# A nanobody against a DUF2116 family Zn-ribbon protein

The nanobody covered a mostly helical surface of its target, a DUF2116 family Zn-ribbon domain-containing protein from Hymenobacteraceae. Isoleucine, phenylalanine, leucine and alanine side chains formed a nonpolar patch there, accompanied by several arginines and a glutamate.

Target sequence: METKGKHCGHCGEPLAGRADKKFCSDQCRARSGNQRKLQDRGERAMRDINLVLRRNRQILQRFSPEGKTTLRREALSLAGFDFRYLTHLYRTQKGNTYHFCYDYGYLLLPEEKVLIVNHQAYMER

Starting nanobody: QVQLQESGGGLVQPGGSLRLSCAASGTSISDSLMGWYRQAPGKERELVASIFFFGSIKYAESVEGRFTISRDNVKNTLYLQMNSLKPEDTAMYYCRDWVTESWGQGTQVTVSS

Modelled complex:
Amino acid sequence: METKGKHCGHCGEPLAGRADKKFCSDQCRARSGNQRKLQDRGERAMRDINLVLRRNRQILQRFSPEGKTTLRREALSLAGFDFRYLTHLYRTQKGNTYHFCYDYGYLLLPEEKVLIVNHQAYMER
Amino acid sequence: QVQLQESGGGLVQPGGSLRLSCAASGTSISDSLMGWYRQAPGKERELVASIFFFGSIKYAESVEGRFTISRDNVKNTLYLQMNSLKPEDTAMYYCRDWVTESWGQGTQVTVSS
């Protein structure tokens, strides 16, 4: 059964011919497939990054139950922290940069140490 | 004051077993990243095993499958069960608390060939 108003699944141009035709050309078919692959890859990346960020936050929170804790950077690595992933930075007027995973973060210190902090109201100014 | 005291080292034949203990005071090991390091003569201190909350346990490749790290929160004591010991395991073994940056004095393990 031929349907009126059928359109190419990629470029949107009207289709003529068989009722089961979905693309106006092999080129449009390939382009549609490539776009879907890019979309699927993007969705997987977002999920994977969020899992890492959640784990990073849990690690920081566990080390810093009372708000501030100084540790060797190696301790975070051994706990499974992934330094490649963060949600945002907070830069102070003195030039210190805090790296956050949601509401917990760290500041790099000399001698391969870190200061773990939780989000404070003054950091929103 | 945090103190870590290792015990359980000694002389053992290859293939034997030892259990090391690290009694902690002045801190709770259940809330910390704890570990065992070792240092053989002429070599640098190396990580053997670590244990953290959420079951994060890590082993050096050279001991995986033979050593087991564990802890007893009631006794506030960290353990290292060492099975199938080899001459290459001969070293001074140290307990480490990463939160307090504390080390123990060490306990000697000697595996005779």

All structures and binding outcomes here were predicted by a computer model, and none was measured. Numbering is sequential along each chain and follows no antibody scheme. A script chose the substitutions, and each trial was built on and compared with the baseline, the best design up to that point.

## The binder's loops over the nonpolar patch

Trial 1, p.Ser50Tyr/p.Phe53Trp/p.Glu101Trp, ranked lower than the starting design. In the binder's CDR2, Ser50 had grazed target Leu78 and Phe53 had rested against target Arg62, while Glu101 in CDR3 had formed a salt bridge with target Arg72. The variant could not be placed reliably, so its contacts were unknown. Adding bulk at three positions while removing a charge pair was a plausible cause.

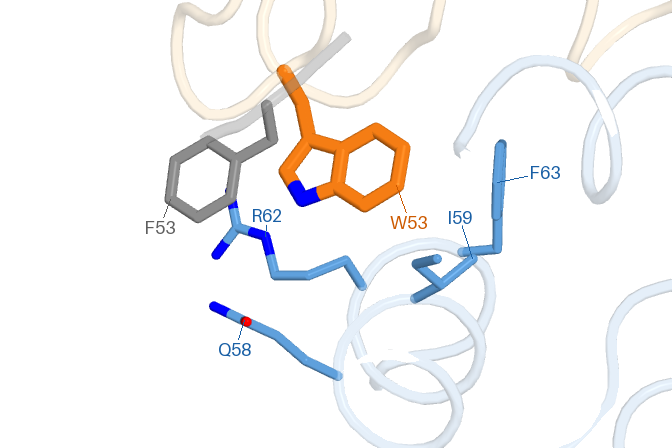
The p.Phe53Trp substitution, with the old side chain in gray, the new one in orange, and target Gln58, Ile59, Arg62 and Phe63 in blue. In every panel, a dashed line is a polar contact in that particular model; the text follows the consensus of the predictions, so the two can differ.

In trial 2, p.Leu33Ile/p.Phe52Asp/p.Trp98Ala weakened predicted binding. Binder Leu33 in CDR1 had touched target Phe63, Ala75 and Leu78; Phe52 in CDR2 had covered target Ile59, Arg62, Phe63 and Ala79; and Trp98 in CDR3 had lain against target Glu74 and Leu78. No dependable pose emerged, perhaps because two aromatic side chains were lost without compensation.

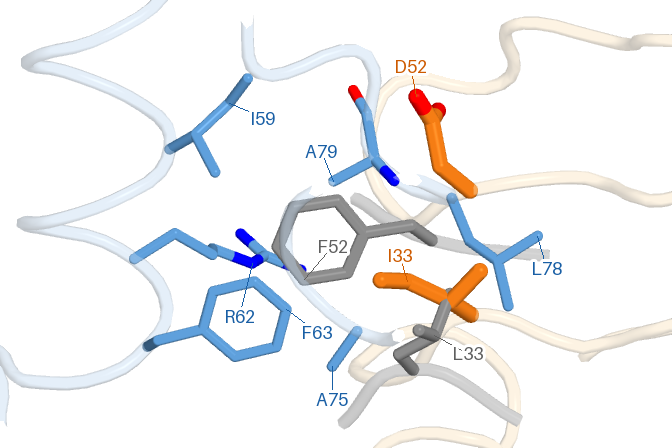
The p.Leu33Ile/p.Phe52Asp substitutions with target Ile59, Arg62, Phe63, Ala75, Leu78 and Ala79.

Trial 3 introduced p.Phe53Trp/p.Lys58Arg/p.Arg96Asn, and computed binding went down. Binder Phe53 and Lys58 had contacted target Arg62 and Leu78, respectively, and Arg96 in CDR3 had sat near the like charge of target Arg72. A neutral asparagine should have eased that repulsion, yet the combination had no trustworthy placement. It shared Trp53 with trial 1, but neither trial isolated that residue.

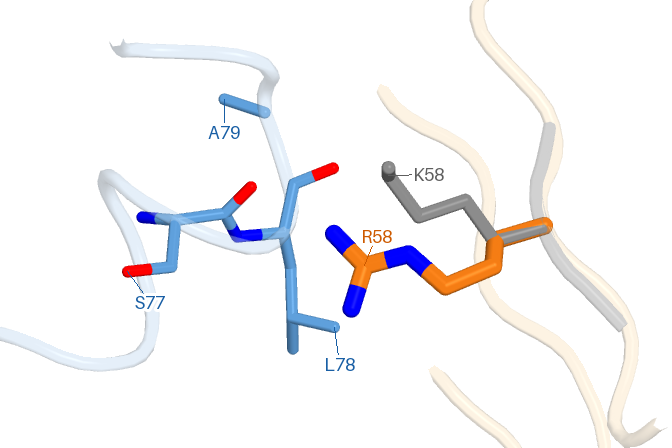
The p.Lys58Arg substitution with target Ser77, Leu78 and Ala79.

Trial 4 tested p.Trp98Ala alone, which ranked lower. The binder lost the indole that had met target Glu74 and Leu78, and its position became uncertain. The starting arrangement apparently relied on that large ring. The starting design remained the baseline.

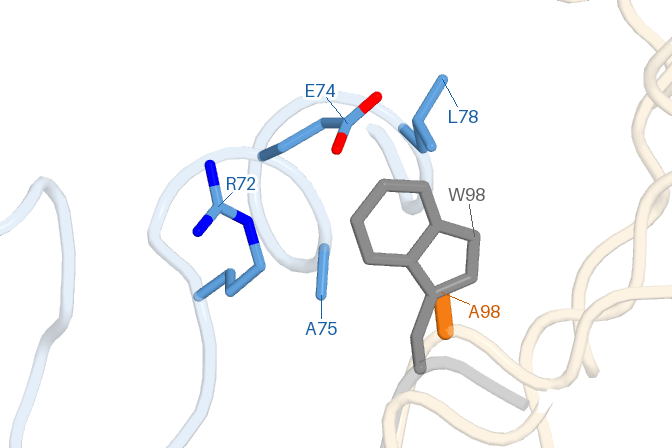
The p.Trp98Ala substitution with target Arg72, Glu74, Ala75 and Leu78.

With p.Asp31Glu/p.Phe52Asp/p.Trp98Ala in trial 5, predicted binding became much stronger. In CDR1, the salt bridge from Asp31 to target Arg62 gave way to a backbone hydrogen bond between Glu31 and the same arginine. Binder Asp52 sat against target Ala79 and Gly80, and binder Ala98 only brushed target Leu78.

The whole nanobody shifted. Its Phe53 gained target Ile59 and Phe63, both formerly covered by binder Phe52, and its Leu33 exchanged target Ala75 for Ala79. Binder Ser30 lost a backbone hydrogen bond to target Arg62, and binder Lys58 left target Leu78.

Removing two large rings may have let Phe53 settle onto the nonpolar patch. However, the same two removals had ranked lower alongside p.Leu33Ile in trial 2, so the gain belonged to the combination. All three substitutions entered the baseline.

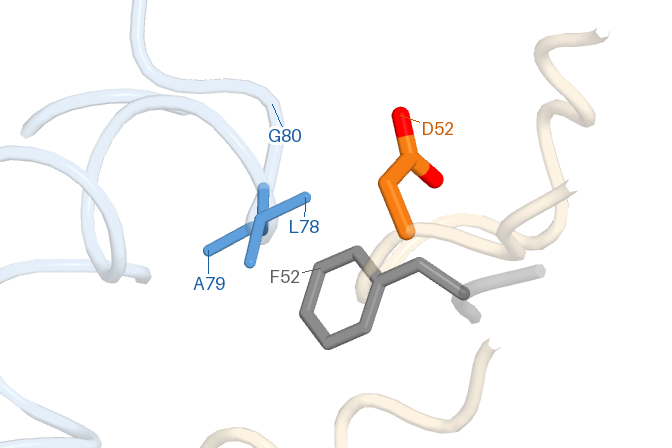
The p.Phe52Asp substitution with target Leu78, Ala79 and Gly80.

## CDR2 and its neighbours along the target helices

Trial 6, p.Glu31Tyr/p.Phe53Tyr/p.Phe54Gln, ranked far below the new baseline. Binder Phe53 had been nestled among target Ile59, Arg62, Phe63 and Ala79, with a hydrogen bond joining its backbone to that of Ala79. Binder Phe54 had leaned on target Arg55 and Ile59, and binder Glu31 had made its backbone hydrogen bond with target Arg62. The variant lacked a reliable pose, possibly because more polar replacements for both phenylalanines suited the surface around target Ile59 poorly.

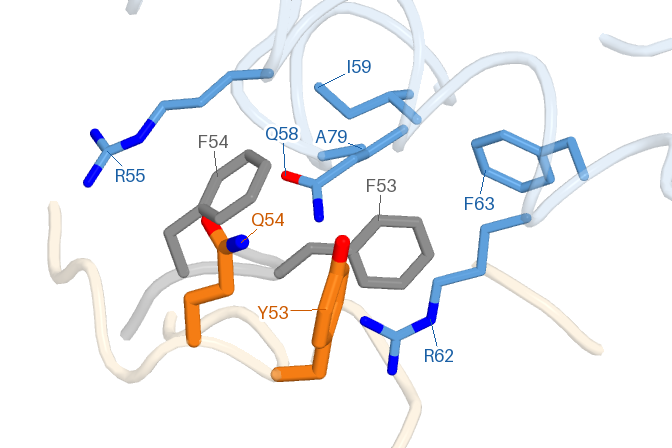
The p.Phe53Tyr/p.Phe54Gln substitutions with target Arg55, Gln58, Ile59, Arg62, Phe63 and Ala79.

In trial 7, p.Leu33Thr/p.Ile51Leu/p.Phe54Val sent computed binding sharply down. Binder Leu33 had contacted target Leu78 and Ala79, whereas binder Ile51 had hardly reached Leu78. No new contacts could be assigned. Threonine and valine are shorter than the residues they replaced, so the binder may have lost nonpolar contact both there and at target Ile59.

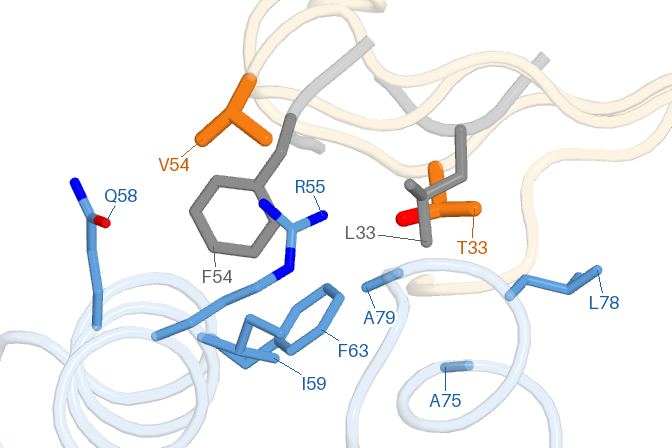
The p.Leu33Thr/p.Phe54Val substitutions with target residues including Arg55, Ile59, Leu78 and Ala79.

The lone substitution in trial 8, p.Phe53Met, was expected to reduce affinity greatly. The binder gave up the ring that had met target Ile59, Arg62, Phe63 and Ala79, and found no convincing pose. Methionine is nonpolar but flexible, which suggested that this site needed a flat, rigid shape as well as hydrophobicity.

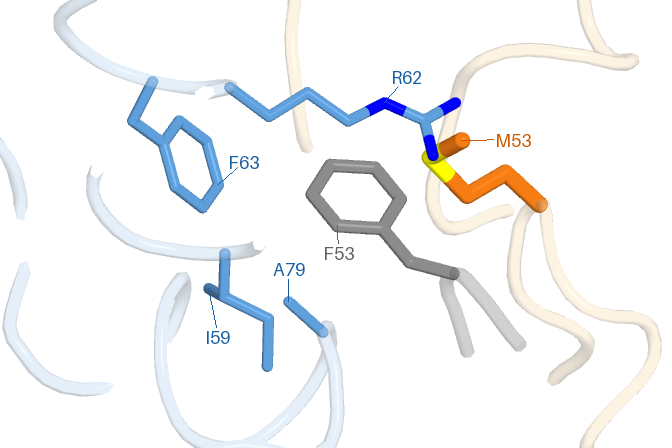
The p.Phe53Met substitution with target Ile59, Arg62, Phe63 and Ala79.

Trial 9 combined p.Ser50Thr/p.Asp52Ser/p.Phe54Tyr, and the modelled interface deteriorated severely. Binder Ser50 had skimmed target Leu78, Asp52 had adjoined target Ala79 and Gly80, and Phe54 had covered target Arg55 and Ile59. Although chemically modest, the changes left the binder without a settled placement. The effects of the added methyl, lost carboxylate and added hydroxyl could not be separated.

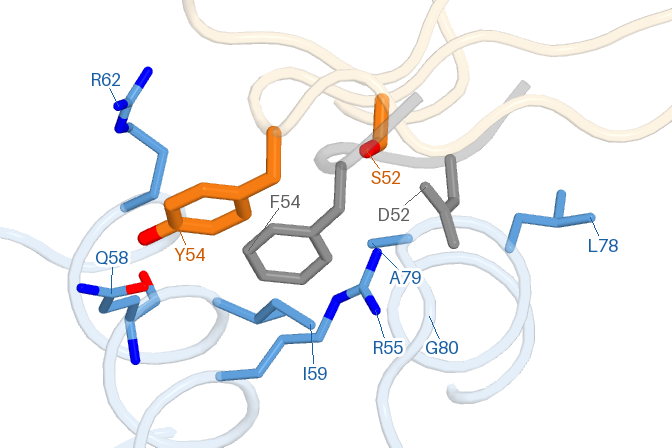
The p.Asp52Ser/p.Phe54Tyr substitutions with target residues including Arg55, Ile59, Ala79 and Gly80.

For p.Phe53Tyr alone, in trial 10, predicted binding was far weaker. One added hydroxyl, on the ring facing target Ile59, Arg62, Phe63 and Ala79, made the pose uncertain. That group may have lacked room or a hydrogen-bond partner. This substitution could have sufficed for the loss in trial 6, although that did not show its two companions to be harmless.

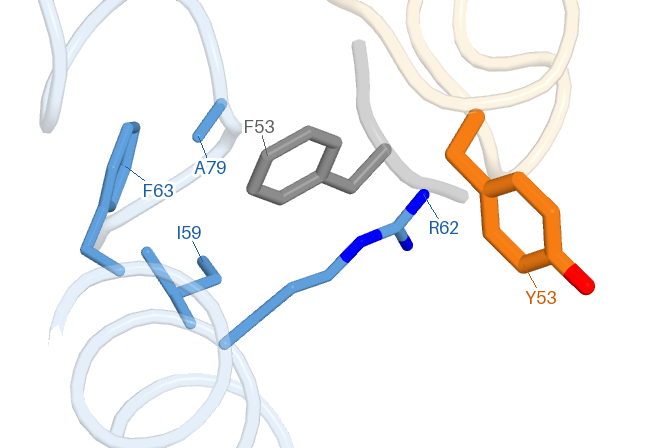
The p.Phe53Tyr substitution with target Ile59, Arg62, Phe63 and Ala79.

## CDR3 at the target's Arg72 and Glu74

Trial 11 reversed a charge with p.Arg96Glu and ranked much lower. In the baseline pose, binder Arg96 had formed a salt bridge with target Glu74, whereas Glu96 paired with target Arg72. Binder Val99 gained contact with target Phe63, but Glu31 lost its backbone hydrogen bond to target Arg62, and Asp52 came away from target Ala79 and Gly80. Switching charge partners seemed to disturb the other loops at a cost that the new salt bridge did not repay.

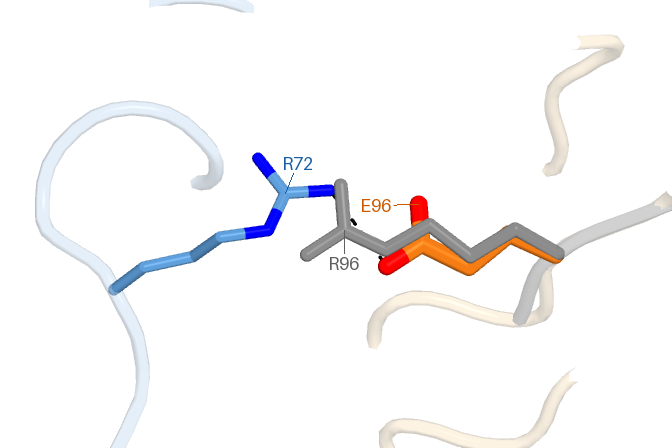
The p.Arg96Glu substitution with target Arg72.

## CDR2 beside the target's Ala79 and Gly80

In trial 12, p.Asp52Val lowered computed binding steeply. Binder Asp52 had lain against target Ala79 and Gly80, where a helix gave way to a loop, and the valine variant had no dependable pose. Branching near the backbone or the loss of polarity might have been responsible.

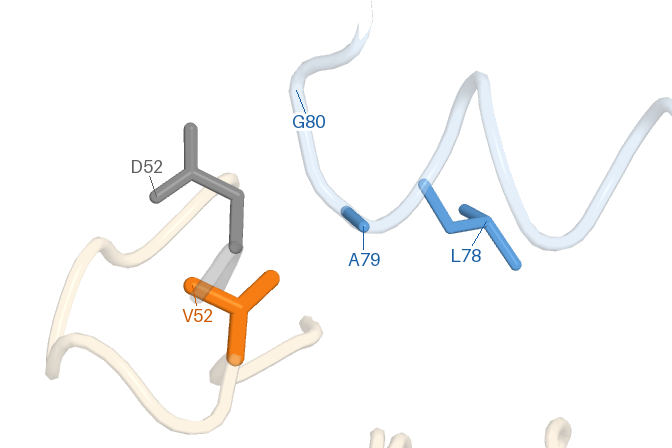
The p.Asp52Val substitution with target Leu78, Ala79 and Gly80.

Trial 13, p.Asp52Trp, also ranked far lower. The model could not place the binder with confidence, and an indole may have been too large beside target Ala79 and Gly80. Size alone would not account for valine, or for serine if it contributed in trial 9. All three lacked the carboxylate, but the contacts showed no charged partner to explain a preference for aspartate.

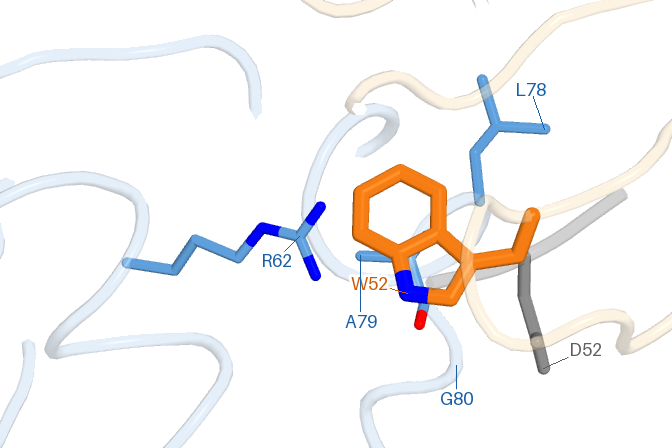
The p.Asp52Trp substitution with target Arg62, Leu78, Ala79 and Gly80.

With p.Phe53Asn in trial 14, the modelled interface deteriorated greatly. A small polar amide replaced the binder's ring against target Ile59, Arg62, Phe63 and Ala79, and no clear pose remained. Together with methionine and tyrosine, this pointed to a site that favored an unsubstituted, nonpolar aromatic ring. The trial 5 design was still the baseline.

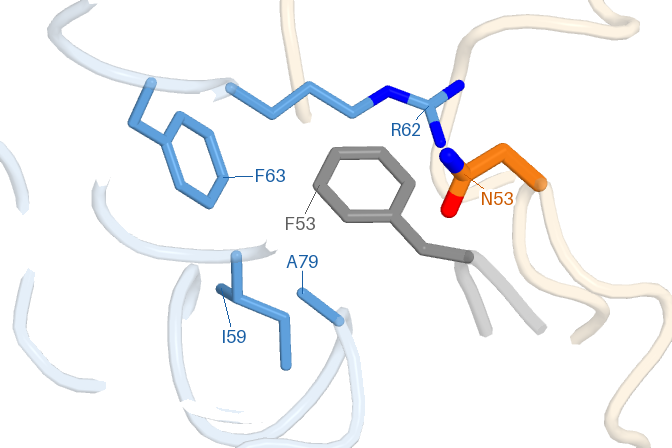
The p.Phe53Asn substitution with target Ile59, Arg62, Phe63 and Ala79.

## CDR1 and the adjoining loops

Trial 15 made p.Met34Ile in CDR1, and predicted binding was stronger. Neither side chain kept a steady contact with the target. Elsewhere, binder Leu33 regained target Ala75 and binder Val99 gained target Phe63, while Glu31 lost its backbone hydrogen bond to target Arg62. The effect was presumably indirect, perhaps through altered packing beneath the loop. Ile34 was carried into the baseline.

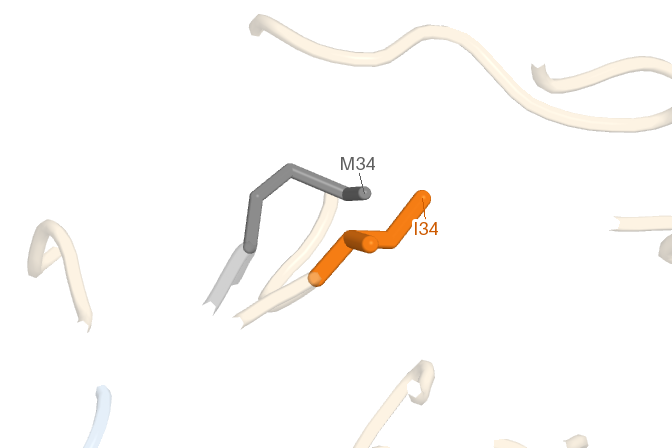
The p.Met34Ile substitution, with no target residue near enough to be drawn.

In trial 16, p.Ile29Ser/p.Leu33Ile/p.Ile57Pro ranked higher. Binder positions 29 and 57 had no lasting target contact before or after. Ile33 kept target Ala75, Leu78 and Ala79 but gave up Phe63, while binder Glu31 now lay against target Arg62 and Phe63 and formed a salt bridge with the arginine.

A subtle reshaping of the loops may have brought that charge pair together, although no single substitution could be credited. Ile33 had also appeared in the lower-ranked trial 2, a reminder that a combination says little about each of its members. All three substitutions joined the baseline.

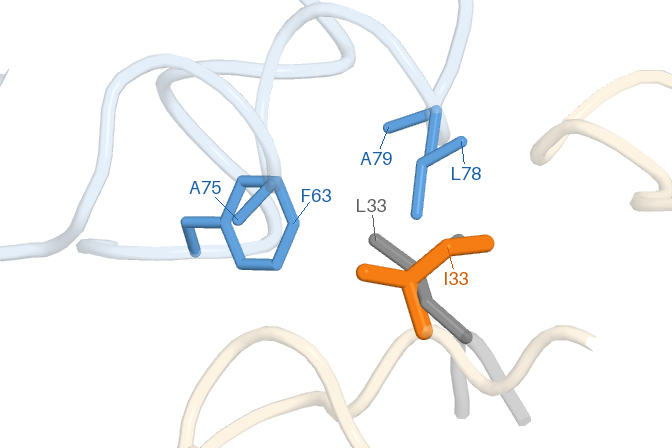
The p.Leu33Ile substitution with target Phe63, Ala75, Leu78 and Ala79.

Trial 17 introduced p.Ile33Lys/p.Phe54Trp/p.Ala98Gly, and computed binding fell sharply. Binder Ile33 had covered target Ala75, Leu78 and Ala79; Phe54 had met target Arg55, Gln58 and Ile59; and Ala98 had touched target Ala75. The variant gave no reliable pose. A charge on the nonpolar patch, a larger ring and a lost methyl group were all possible causes.

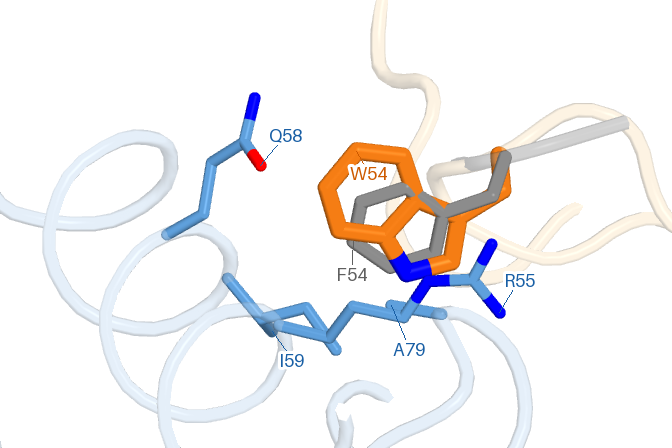
The p.Phe54Trp substitution with target Arg55, Gln58, Ile59 and Ala79.

## The whole interface

The best design came from trial 16 and carried p.Ile29Ser/p.Asp31Glu/p.Leu33Ile/p.Met34Ile/p.Phe52Asp/p.Ile57Pro/p.Trp98Ala. It ranked far above the start, and its interface was predicted with confidence.

Final nanobody: QVQLQESGGGLVQPGGSLRLSCAASGTSSSESIIGWYRQAPGKERELVASIDFFGSPKYAESVEGRFTISRDNVKNTLYLQMNSLKPEDTAMYYCRDAVTESWGQGTQVTVSS

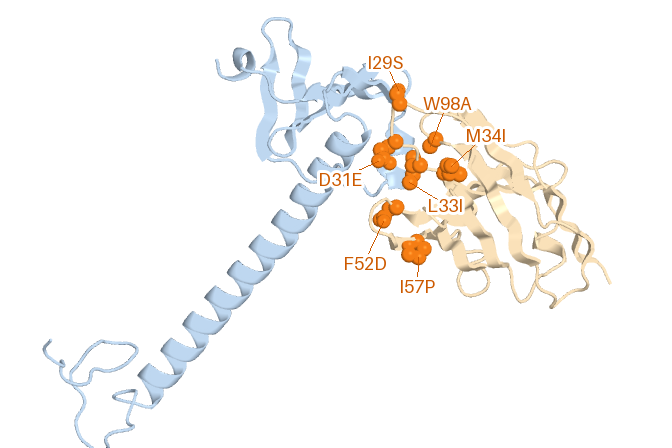
The final complex, with the target in pale blue, the binder in pale orange and side chains that differ from the start as orange spheres.

The predictions favored a binder that covered the target's nonpolar patch with closely fitting side chains. Its core was phenylalanine at binder position 53, against target Ile59, Arg62, Phe63 and Ala79, with aspartate at 52 beside target Ala79 and Gly80. Evidence from combined substitutions also supported phenylalanine at 54, along target Arg55, Gln58 and Ile59, and isoleucine or leucine at 33, over target Ala75, Leu78 and Ala79. Binder Leu47, Ala98 and Val99 completed the nonpolar cover, and Ile34 appeared to help indirectly.

Around that core, the favored design matched the target's charges: binder Glu31 with target Arg62, binder Arg96 with target Glu74, and binder Glu101 with target Arg72. The binder's framework Tyr37 added a hydrogen bond to target Glu74.

In this pose, the predictions argued against flexible or polar replacements at binder position 53, even tyrosine, against valine or tryptophan at 52, and against reversing the charge at 96. Less certainly, they disfavored polar or charged residues at 33. They favored small residues at 52 and 98 only as part of a combination in which the binder shifted and its Phe53 occupied the nonpolar patch.